# A minibinder against a Nitrosomonadales esterase

Target esterase: MHALIYLPGFNSGPQSEKSQQLQMAFPGLQVAHYDSWHPQQAYLQLDTLIQAADDPLLIGSSLGGFWAYQFASRLGLRCVLLNPCMHPERSLRYAVGKVTHYYSGETGVMTDADLDQYPTYRVAPHPRFDPMQHCTVLHEQGDETIPCQESVDNFSGRARLRLIAGGHHRFARLDIAITEIRASCASR

Starting binder, 63 residues: MKDVDPSKLSDEEIIERAREVLEEYRKQGIDVIPSPFEEDPELREYFLRPAKKGAPGVDPLFL

Predicted structure:
């Protein structure tokens, strides 16, 4: 039986609707809690969680999609990405400065130097990582924050990319995501 | 396609332009999952209009 780990996006966490809906569909699914402001800390927290799991399938939304891909690639795991933000060093630039967690109200500071670290996490893939077989990318065409063209550029011919007509950045078609997660589990 | 201010398009014109965009992706060999947004009023509203203030999908905290 595969462990399932969901990696939420920037400033998100276990209380998000997406996290709760995925846990209802998959009762044993773990929601990662990590520092979405500071990539070095995020990496350490996620590495600890993922290494402790038994051959996990990683599901990531937005910023969590960046991390799910990097860990799947490095460790030879499977992943399902939802509206992924694959270049956080560009996409999160608008948020540099004072930051606040949506659910907890905790505050902090995210710097340009924090964002500049993201490219160093794009490392050589594990020899057994085959993204055409192991990586499913779902991007809603209506995503107003991360244009779906980014996933076309990153993944067309390089992973199992499916565009979904309509939608928005807050991934609307969890029914499709749940189907793809089940399919990824079964193909082992 | 000619540049046109989207705020001046009818709903039908917006849908037609969206179909053209998606067909161009299909011509590139990209798998496109269709949506019945024309028959689902909630999805149709979401697709046809920019996110309203406070509407689902507009939250700067979920990048």
């Amino acid at each position: 039986m595969h462990a399932l780990i969901y990696l939420p996006g920037f400033n998100s966490g276990p209380q998000s609707e997406k996290s709760q809906q995925l846990q209802m569909a998959f009762p044993g699914l773990q929601v990662a809690h990590y520092d979405s402001w500071h990539p070095q800390q995020a990496y350490l927290q996620l590495d600890t969680l993922i290494q402790a799991a038994d051959d996990p399938l990683l599901i990531g939304s937005s910023l969590g999609g960046f991390w799910a891909y990097q860990f799947a690639s490095r460790l030879g795991l499977r992943c399902v990405l939802l509206n992924p933000c694959m270049h956080p060093e560009r996409s999160l630039r608008y948020a540099v400065g004072k930051v606040t967690h949506y659910y907890s109200g905790e505050t902090g500071v995210m710097t340009d130097a924090d964002l500049d670290q993201y490219p160093t996490y794009r490392v050589a893939p594990h020899p057994r990582f085959d993204p055409m077989q192991h990586c499913t990318v779902l991007h809603e065409q209506g995503d107003e924050t991360i244009p779906c063209q980014e996933s076309v550029d990153n993944f067309s011919g390089r992973a199992r990319l499916r565009l979904i007509a309509g939608g928005h950045h807050r991934f609307a078609r969890l029914d499709i995501a749940i189907t793809e997660i089940r399919a990824s589990c079964a193909s082992r | 396609m000619k540049d046109v201010d989207p705020s001046k398009l009818s709903d039908e014109e917006i849908i037609e332009r969206a179909r053209e965009v998606l067909e161009e992706y299909r011509k590139q060999g990209i798998d496109v999952i269709p949506s019945p947004f024309e028959e689902d009023p909630e999805l149709r509203e979401y697709f046809l209009r920019p996110a309203k203030k406070g509407a689902p999908g507009v939250d700067p905290l979920f990048l």

The site ran from a target strand, Leu161 to Ile164, into the loop from Ala165 to Arg173, with Cys148, Gln149 and Val152 on a neighboring helix. The binder laid Tyr25 against that helix and paired its Asp31 and Ile33 backbone with the strand and Ala165. All structures and binding changes described here were computed, not measured.

## The binder's loops

In round 1, engineering I30Y and L63A into the starting design loosened predicted binding. Binder Ile30 had rested on target Val152 and Leu163, while Leu63 only grazed the target. Tyrosine may have been too bulky at position 30, but the variant could not be placed reliably, and neither mutation was tested alone.

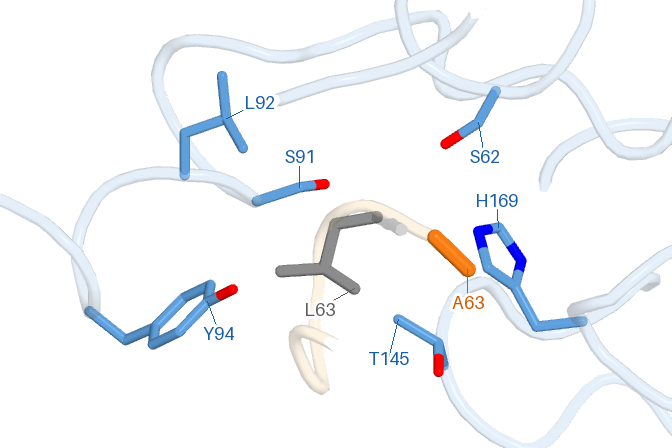
L63A overlaid on the earlier pose near target Ser62, Tyr94 and His169, with the old side chain gray, the new one orange and target residues blue. Dashes in these pictures mark polar contacts in a single prediction; a bond that most other predictions lack is treated as absent in the text.

Once V32F and P60R were introduced in round 2, the modelled interaction weakened sharply. Binder Val32 had just brushed target Leu163, and Pro60 had no lasting contact. No dependable pose emerged, and these sparse contacts did not explain the loss.

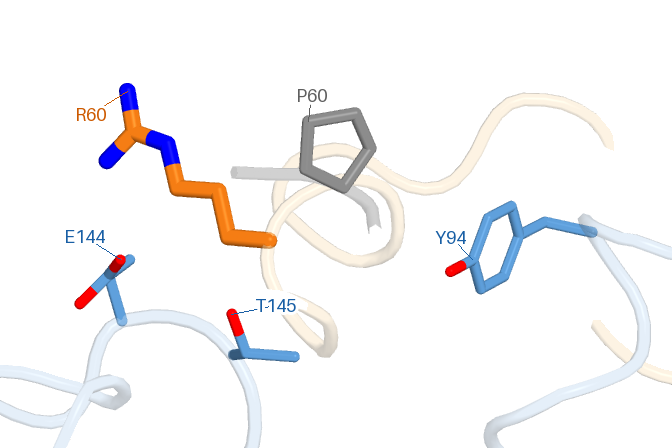
P60R with target Tyr94, Glu144 and Thr145.

The G57A variant of round 3 was expected to bind about as well as the baseline. Neither glycine nor alanine engaged the target steadily, so the added methyl group apparently mattered little. It was not retained.

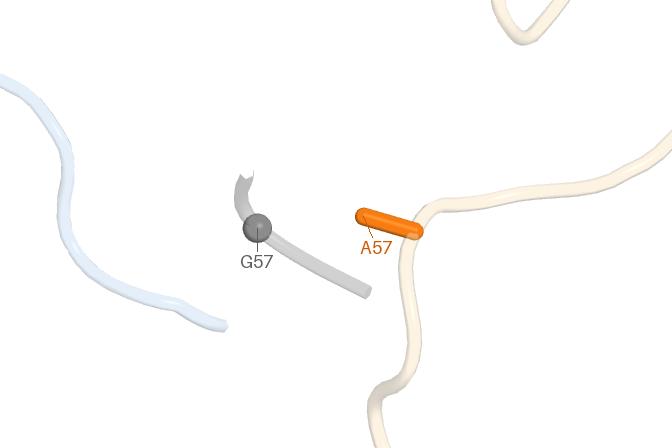
G57A, with the old binder overlaid on the new pose and no target residue close enough to draw.

Under V32Y, G57I and D59I in round 4, the computed interface became much weaker. Binder positions 57 and 59 had made no steady contacts, and the new binding mode was uncertain. An aromatic ring at position 32, shared with round 2, was a possible cause.

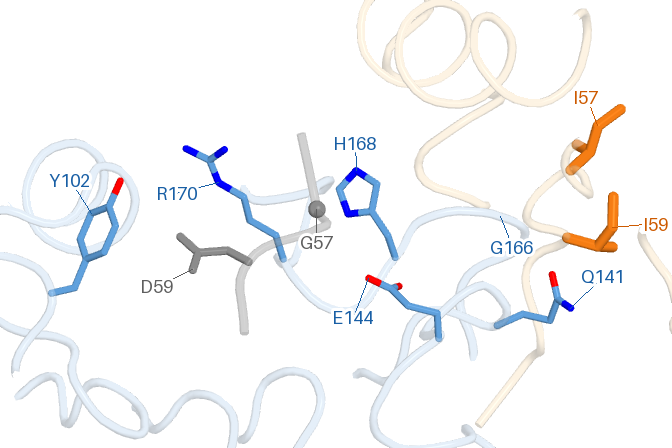
D59I and G57I overlaid on the earlier pose, near target Tyr102, Glu144, His168 and Arg170.

## The first helix and the strand pairing

Engineered into the baseline in round 5, L22A tightened predicted binding. Binder Leu22 had pressed against target Gln141 and Ala165, whereas alanine only skimmed Gln141. The binder shifted: its Ala18 backbone hydrogen-bonded to Gln141, and its Val32 settled on target Leu163 and Ala165. Binder Asp31 stopped packing on target Arg162 but kept their salt bridge. The smaller side chain probably allowed a better seating, and this variant became the baseline.

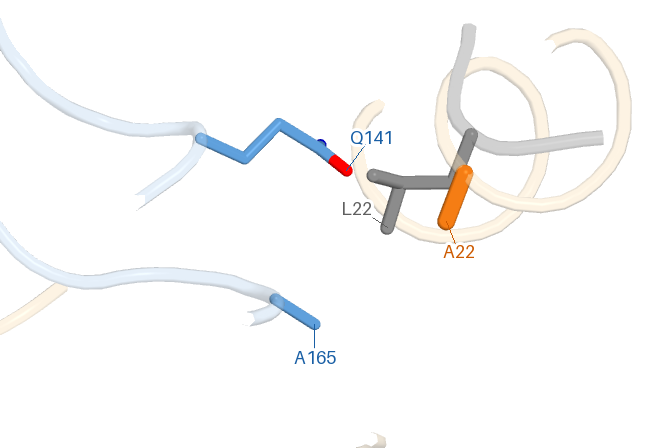
L22A with target Gln141 and Ala165.

With Y25N and L63F in round 6, the predicted interaction weakened greatly, leaving no trustworthy pose. Binder Tyr25 had covered target Cys148, Val152 and Leu163 and hydrogen-bonded to Gln149, a span too long for asparagine. Binder Leu63 had by then nestled among target residues including Leu92, Tyr94 and Ile146, so either mutation could have been responsible.

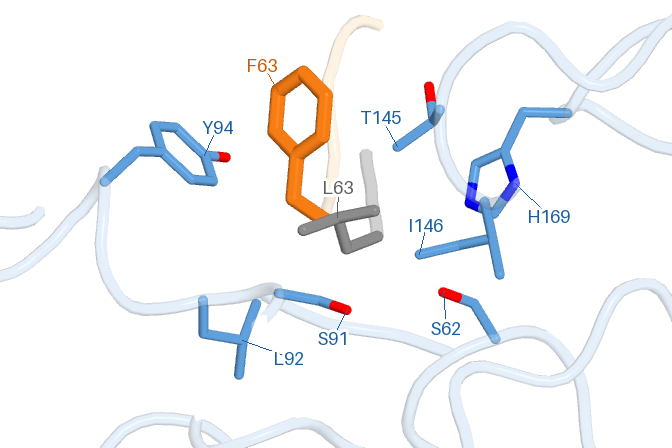
L63F with target Ser62, Leu92, Tyr94, Ile146 and His169.

Round 7's D31T and I33P variant was expected to bind far less tightly, and its placement was unresolved. Binder Asp31 had paired its charge with target Arg162. Binder Ile33 had packed on target Arg162, Ile164 and Ile176 and formed backbone hydrogen bonds with Leu163 and Ala165. Threonine lacks the charge and proline the amide hydrogen, so both plausibly undermined the pairing.

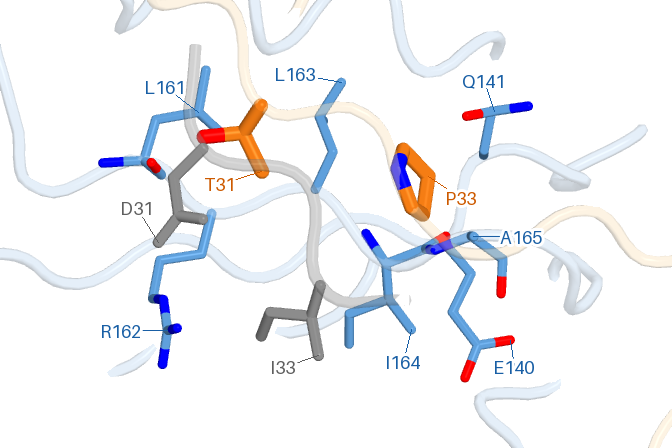
I33P and D31T overlaid on the earlier pose, along target Leu161 to Ala165.

## The His168 loop and outlying positions

Under Y46E and G54L in round 8, the modelled interface became stronger. Binder Tyr46 had lain on target His168 and Ala172, with hydrogen bonds to His168 and the Arg170 backbone. Glutamate made just a hydrogen bond to His168, a natural partner for a carboxylate. Position 54 went from grazing target Tyr102 to packing on Arg170.

As the pose moved, binder Phe47 reached target Gly142, and binder Pro50 met target Glu144 and hydrogen-bonded through its backbone to Arg170. Binder Ser35 lost a hydrogen bond to target Ala165. Both mutations entered the baseline, their contributions unseparated.

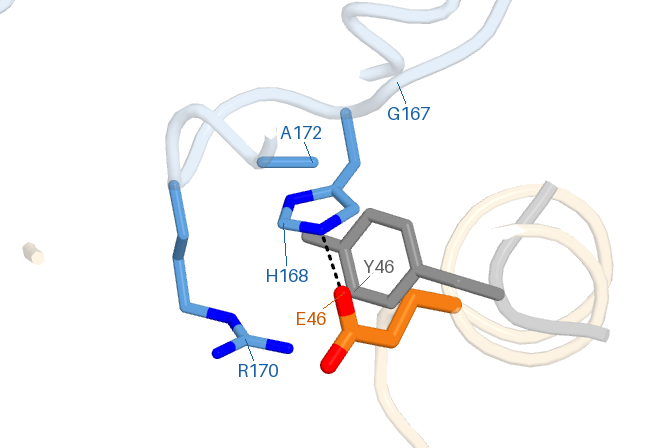
Y46E with target Gly167, His168, Arg170 and Ala172.

In round 9, E24I greatly loosened predicted binding. Neither residue held a steady target contact, yet the pose shifted. Binder Pro50 and Leu54 lost target Arg170, Leu54 moved onto target Glu144, and binder Val58 left target Tyr102. The effect was presumably indirect, perhaps from replacing a helix-friendly charged residue with a branched hydrophobic one.

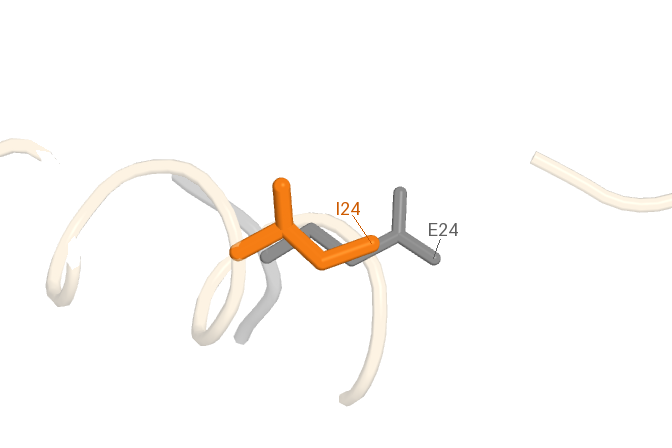
E24I, with no target residue close enough to draw.

Once V58K was introduced in round 10, the computed interaction weakened severely. Binder Val58 had leaned on target Tyr102, but lysine found no stable partner. Binder Leu43, Glu46 and Phe47 also lost contacts with target Arg173, His168 and Gly142, respectively. The long, charged side chain may have unsettled more than its own loop.

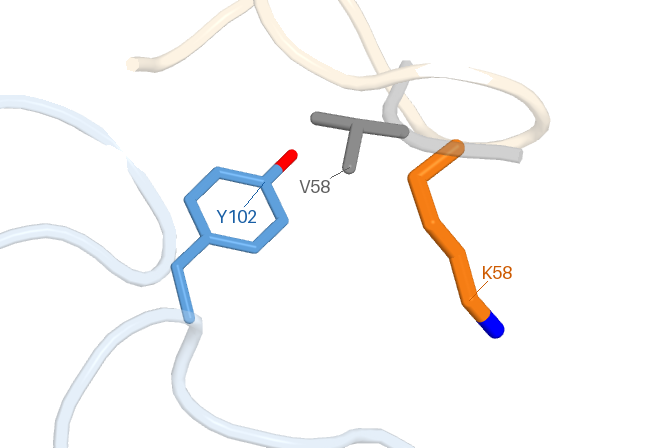
V58K with target Tyr102.

The F37Y and F47H variant of round 11 was predicted to bind much less tightly. Both binder phenylalanines had lain against target Gly166, and Phe47 against Gly142 too. Tyr37 now scarcely reached Gly166, His47 merely brushed target Arg173, and contacts with target His168 and Arg170 were lost. Glycine leaves its backbone open to a flat nonpolar ring, and the more polar replacements may have suited that surface poorly.

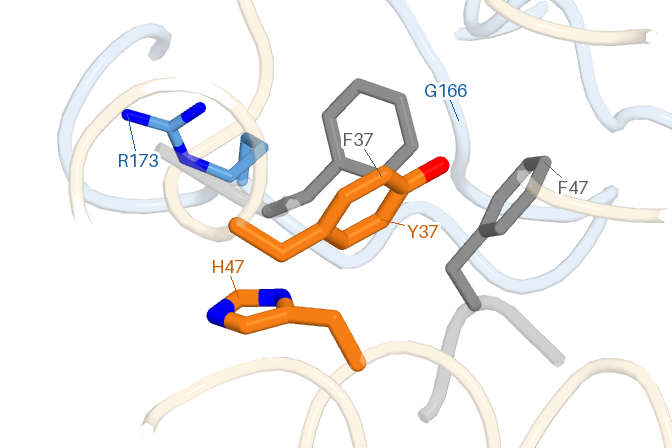
F47H and F37Y, with the old binder overlaid on the new pose, beside target Gly166 and Arg173.

Under R17Y in round 12, the predicted interface became far weaker. Binder position 17 had no steady target contact before or after. Elsewhere, binder Pro50 and Leu54 released target Arg170, and binder Phe62 left target Ala95. The contacts did not reveal why.

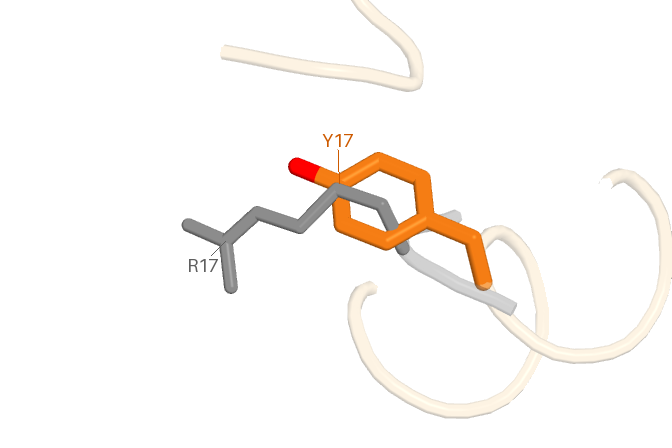
R17Y, with no target residue near enough to show.

## The hydrophobic patch and its flanks

Engineered together in round 13, Y25W, P50Q and L63N loosened modelled binding. Binder Trp25 kept target Cys148 and Leu163 and reached Gln141, but gave up Val152 and the hydrogen bond to Gln149. Binder Gln50 stayed on target Glu144 and His168 without the bond to Arg170. Binder Asn63 abandoned leucine's contacts with target Tyr102, Tyr103 and Arg170, and binder Glu46 traded its His168 hydrogen bond for packing. As in round 6, losing the tyrosine was a plausible but unisolated cause.

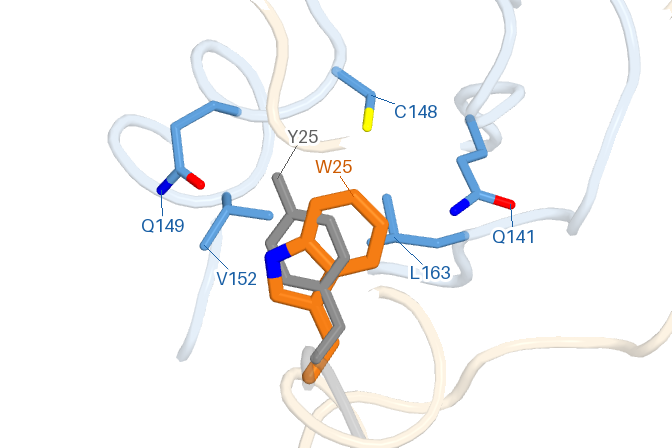
Y25W with target Gln141, Cys148, Gln149, Val152 and Leu163.

After D31N, V32F and L63V in round 14, the predicted interaction weakened steeply, with no reliable pose. Asparagine removed the charge facing target Arg162, phenylalanine added bulk where binder Val32 had fitted against target Leu163 and Ala165, and valine shortened the side chain beside target Tyr102. Any of these could have contributed.

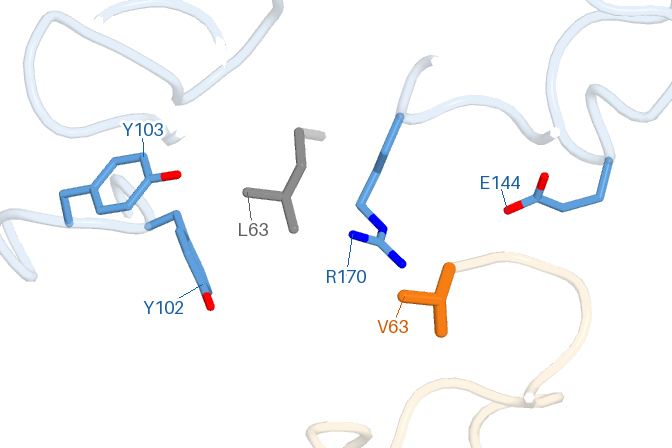
L63V overlaid on the earlier pose, near target Tyr102, Tyr103, Glu144 and Arg170.

Round 15's V21A, I30V and P50A variant was expected to bind more tightly, and became the baseline. Binder position 21 still grazed target Gln141, Val30 kept target Val152 and Leu163, and Ala50 kept target Glu144 and His168, though not the bond to Arg170. Smaller side chains may have eased the fit, but the contacts did not explain the gain. Binder Leu54, Val58 and Phe62 even lost the contacts that had vanished in rounds 9 or 12, suggesting that those were dispensable.

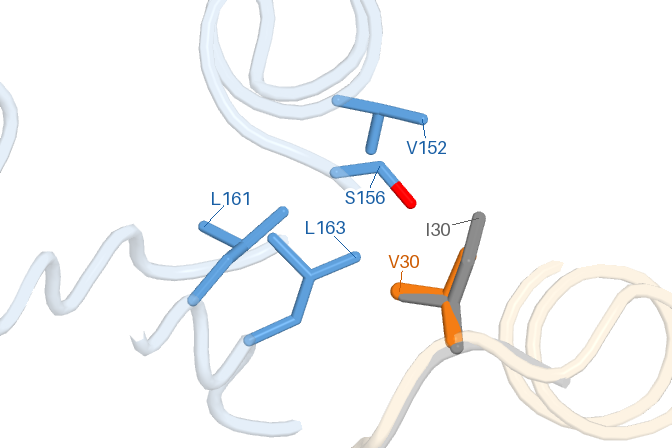
I30V with target Val152, Ser156, Leu161 and Leu163.

Under L43F in round 16, the computed interface became neither stronger nor weaker. Binder Leu43 had packed on target Arg173, and phenylalanine added Gly166, Gly167 and Ala172. The pose shifted, giving binder Pro34 and Ser35 hydrogen bonds to target Arg173 and Ala165, respectively. The extra contacts brought no evident advantage, and leucine stayed.

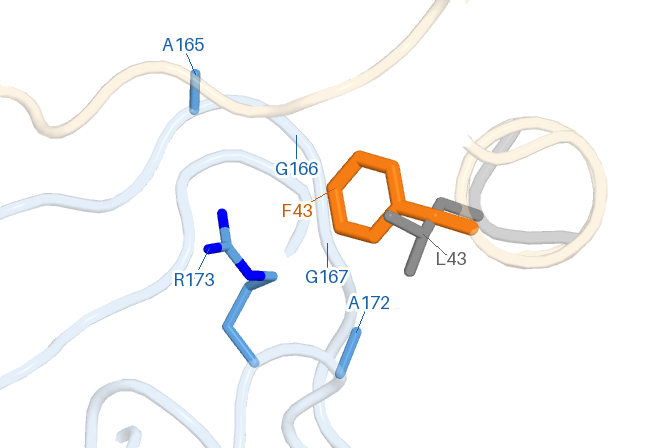
L43F with target Ala165, Gly166, Gly167, Ala172 and Arg173.

In round 17, D31I and V32F greatly loosened predicted binding. The binder adopted a different pose, with its Ile31 on target His87 and its Phe32 against target residues including Tyr69, Met86 and Phe155. The salt bridge to target Arg162 and the backbone pairing with Leu163 were gone, suggesting that new hydrophobic contacts could not replace them.

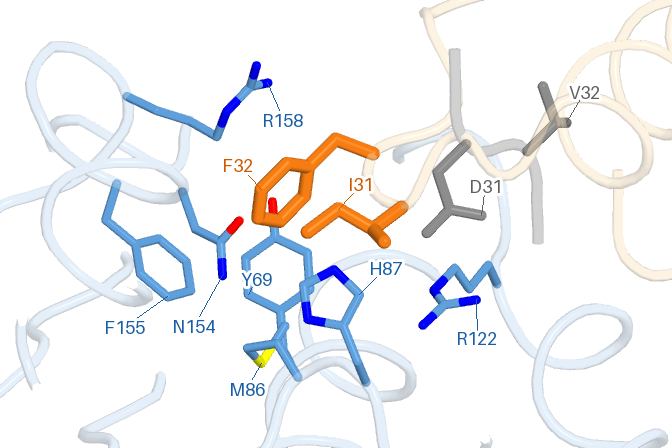
V32F and D31I, with the old binder overlaid on the new pose, near target Tyr69, Met86, His87 and Phe155.

## The interface as a whole

The best design came from round 15 and carried V21A, L22A, I30V, Y46E, P50A and G54L. It was predicted to bind far better than the start, with a confidently modelled interface.

Its sequence: MKDVDPSKLSDEEIIERAREAAEEYRKQGVDVIPSPFEEDPELREEFLRAAKKLAPGVDPLFL

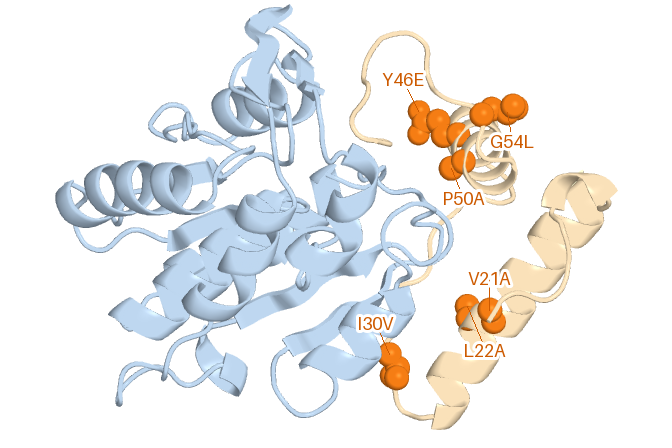
The final complex, with the target pale blue, the binder pale orange and side chains that differ from the start as orange spheres.

The predictions favored a binder that paired its backbone with target Leu163 and Ala165, using Asp31 to meet Arg162, compact Val32 alongside, and Ile33 to cover Ile164 and Ile176. Binder Tyr25 and a modest aliphatic residue at position 30 suited the patch around target Val152, while alanine suited position 22 near Gln141. Along the target's loops, the preferred binder offered phenylalanines at 37 and 47 over Gly166, glutamate at 46 for His168, alanine at 50, and leucine or phenylalanine at 43 against Arg173.

The predictions disfavored variants with an aromatic residue at 32, proline at 33, or replacements for Tyr25, Asp31 or Leu63, though these were always tested with other mutations. The clearest single changes to avoid were V58K, E24I and R17Y, the latter two showing that positions without steady target contacts were not necessarily free to vary.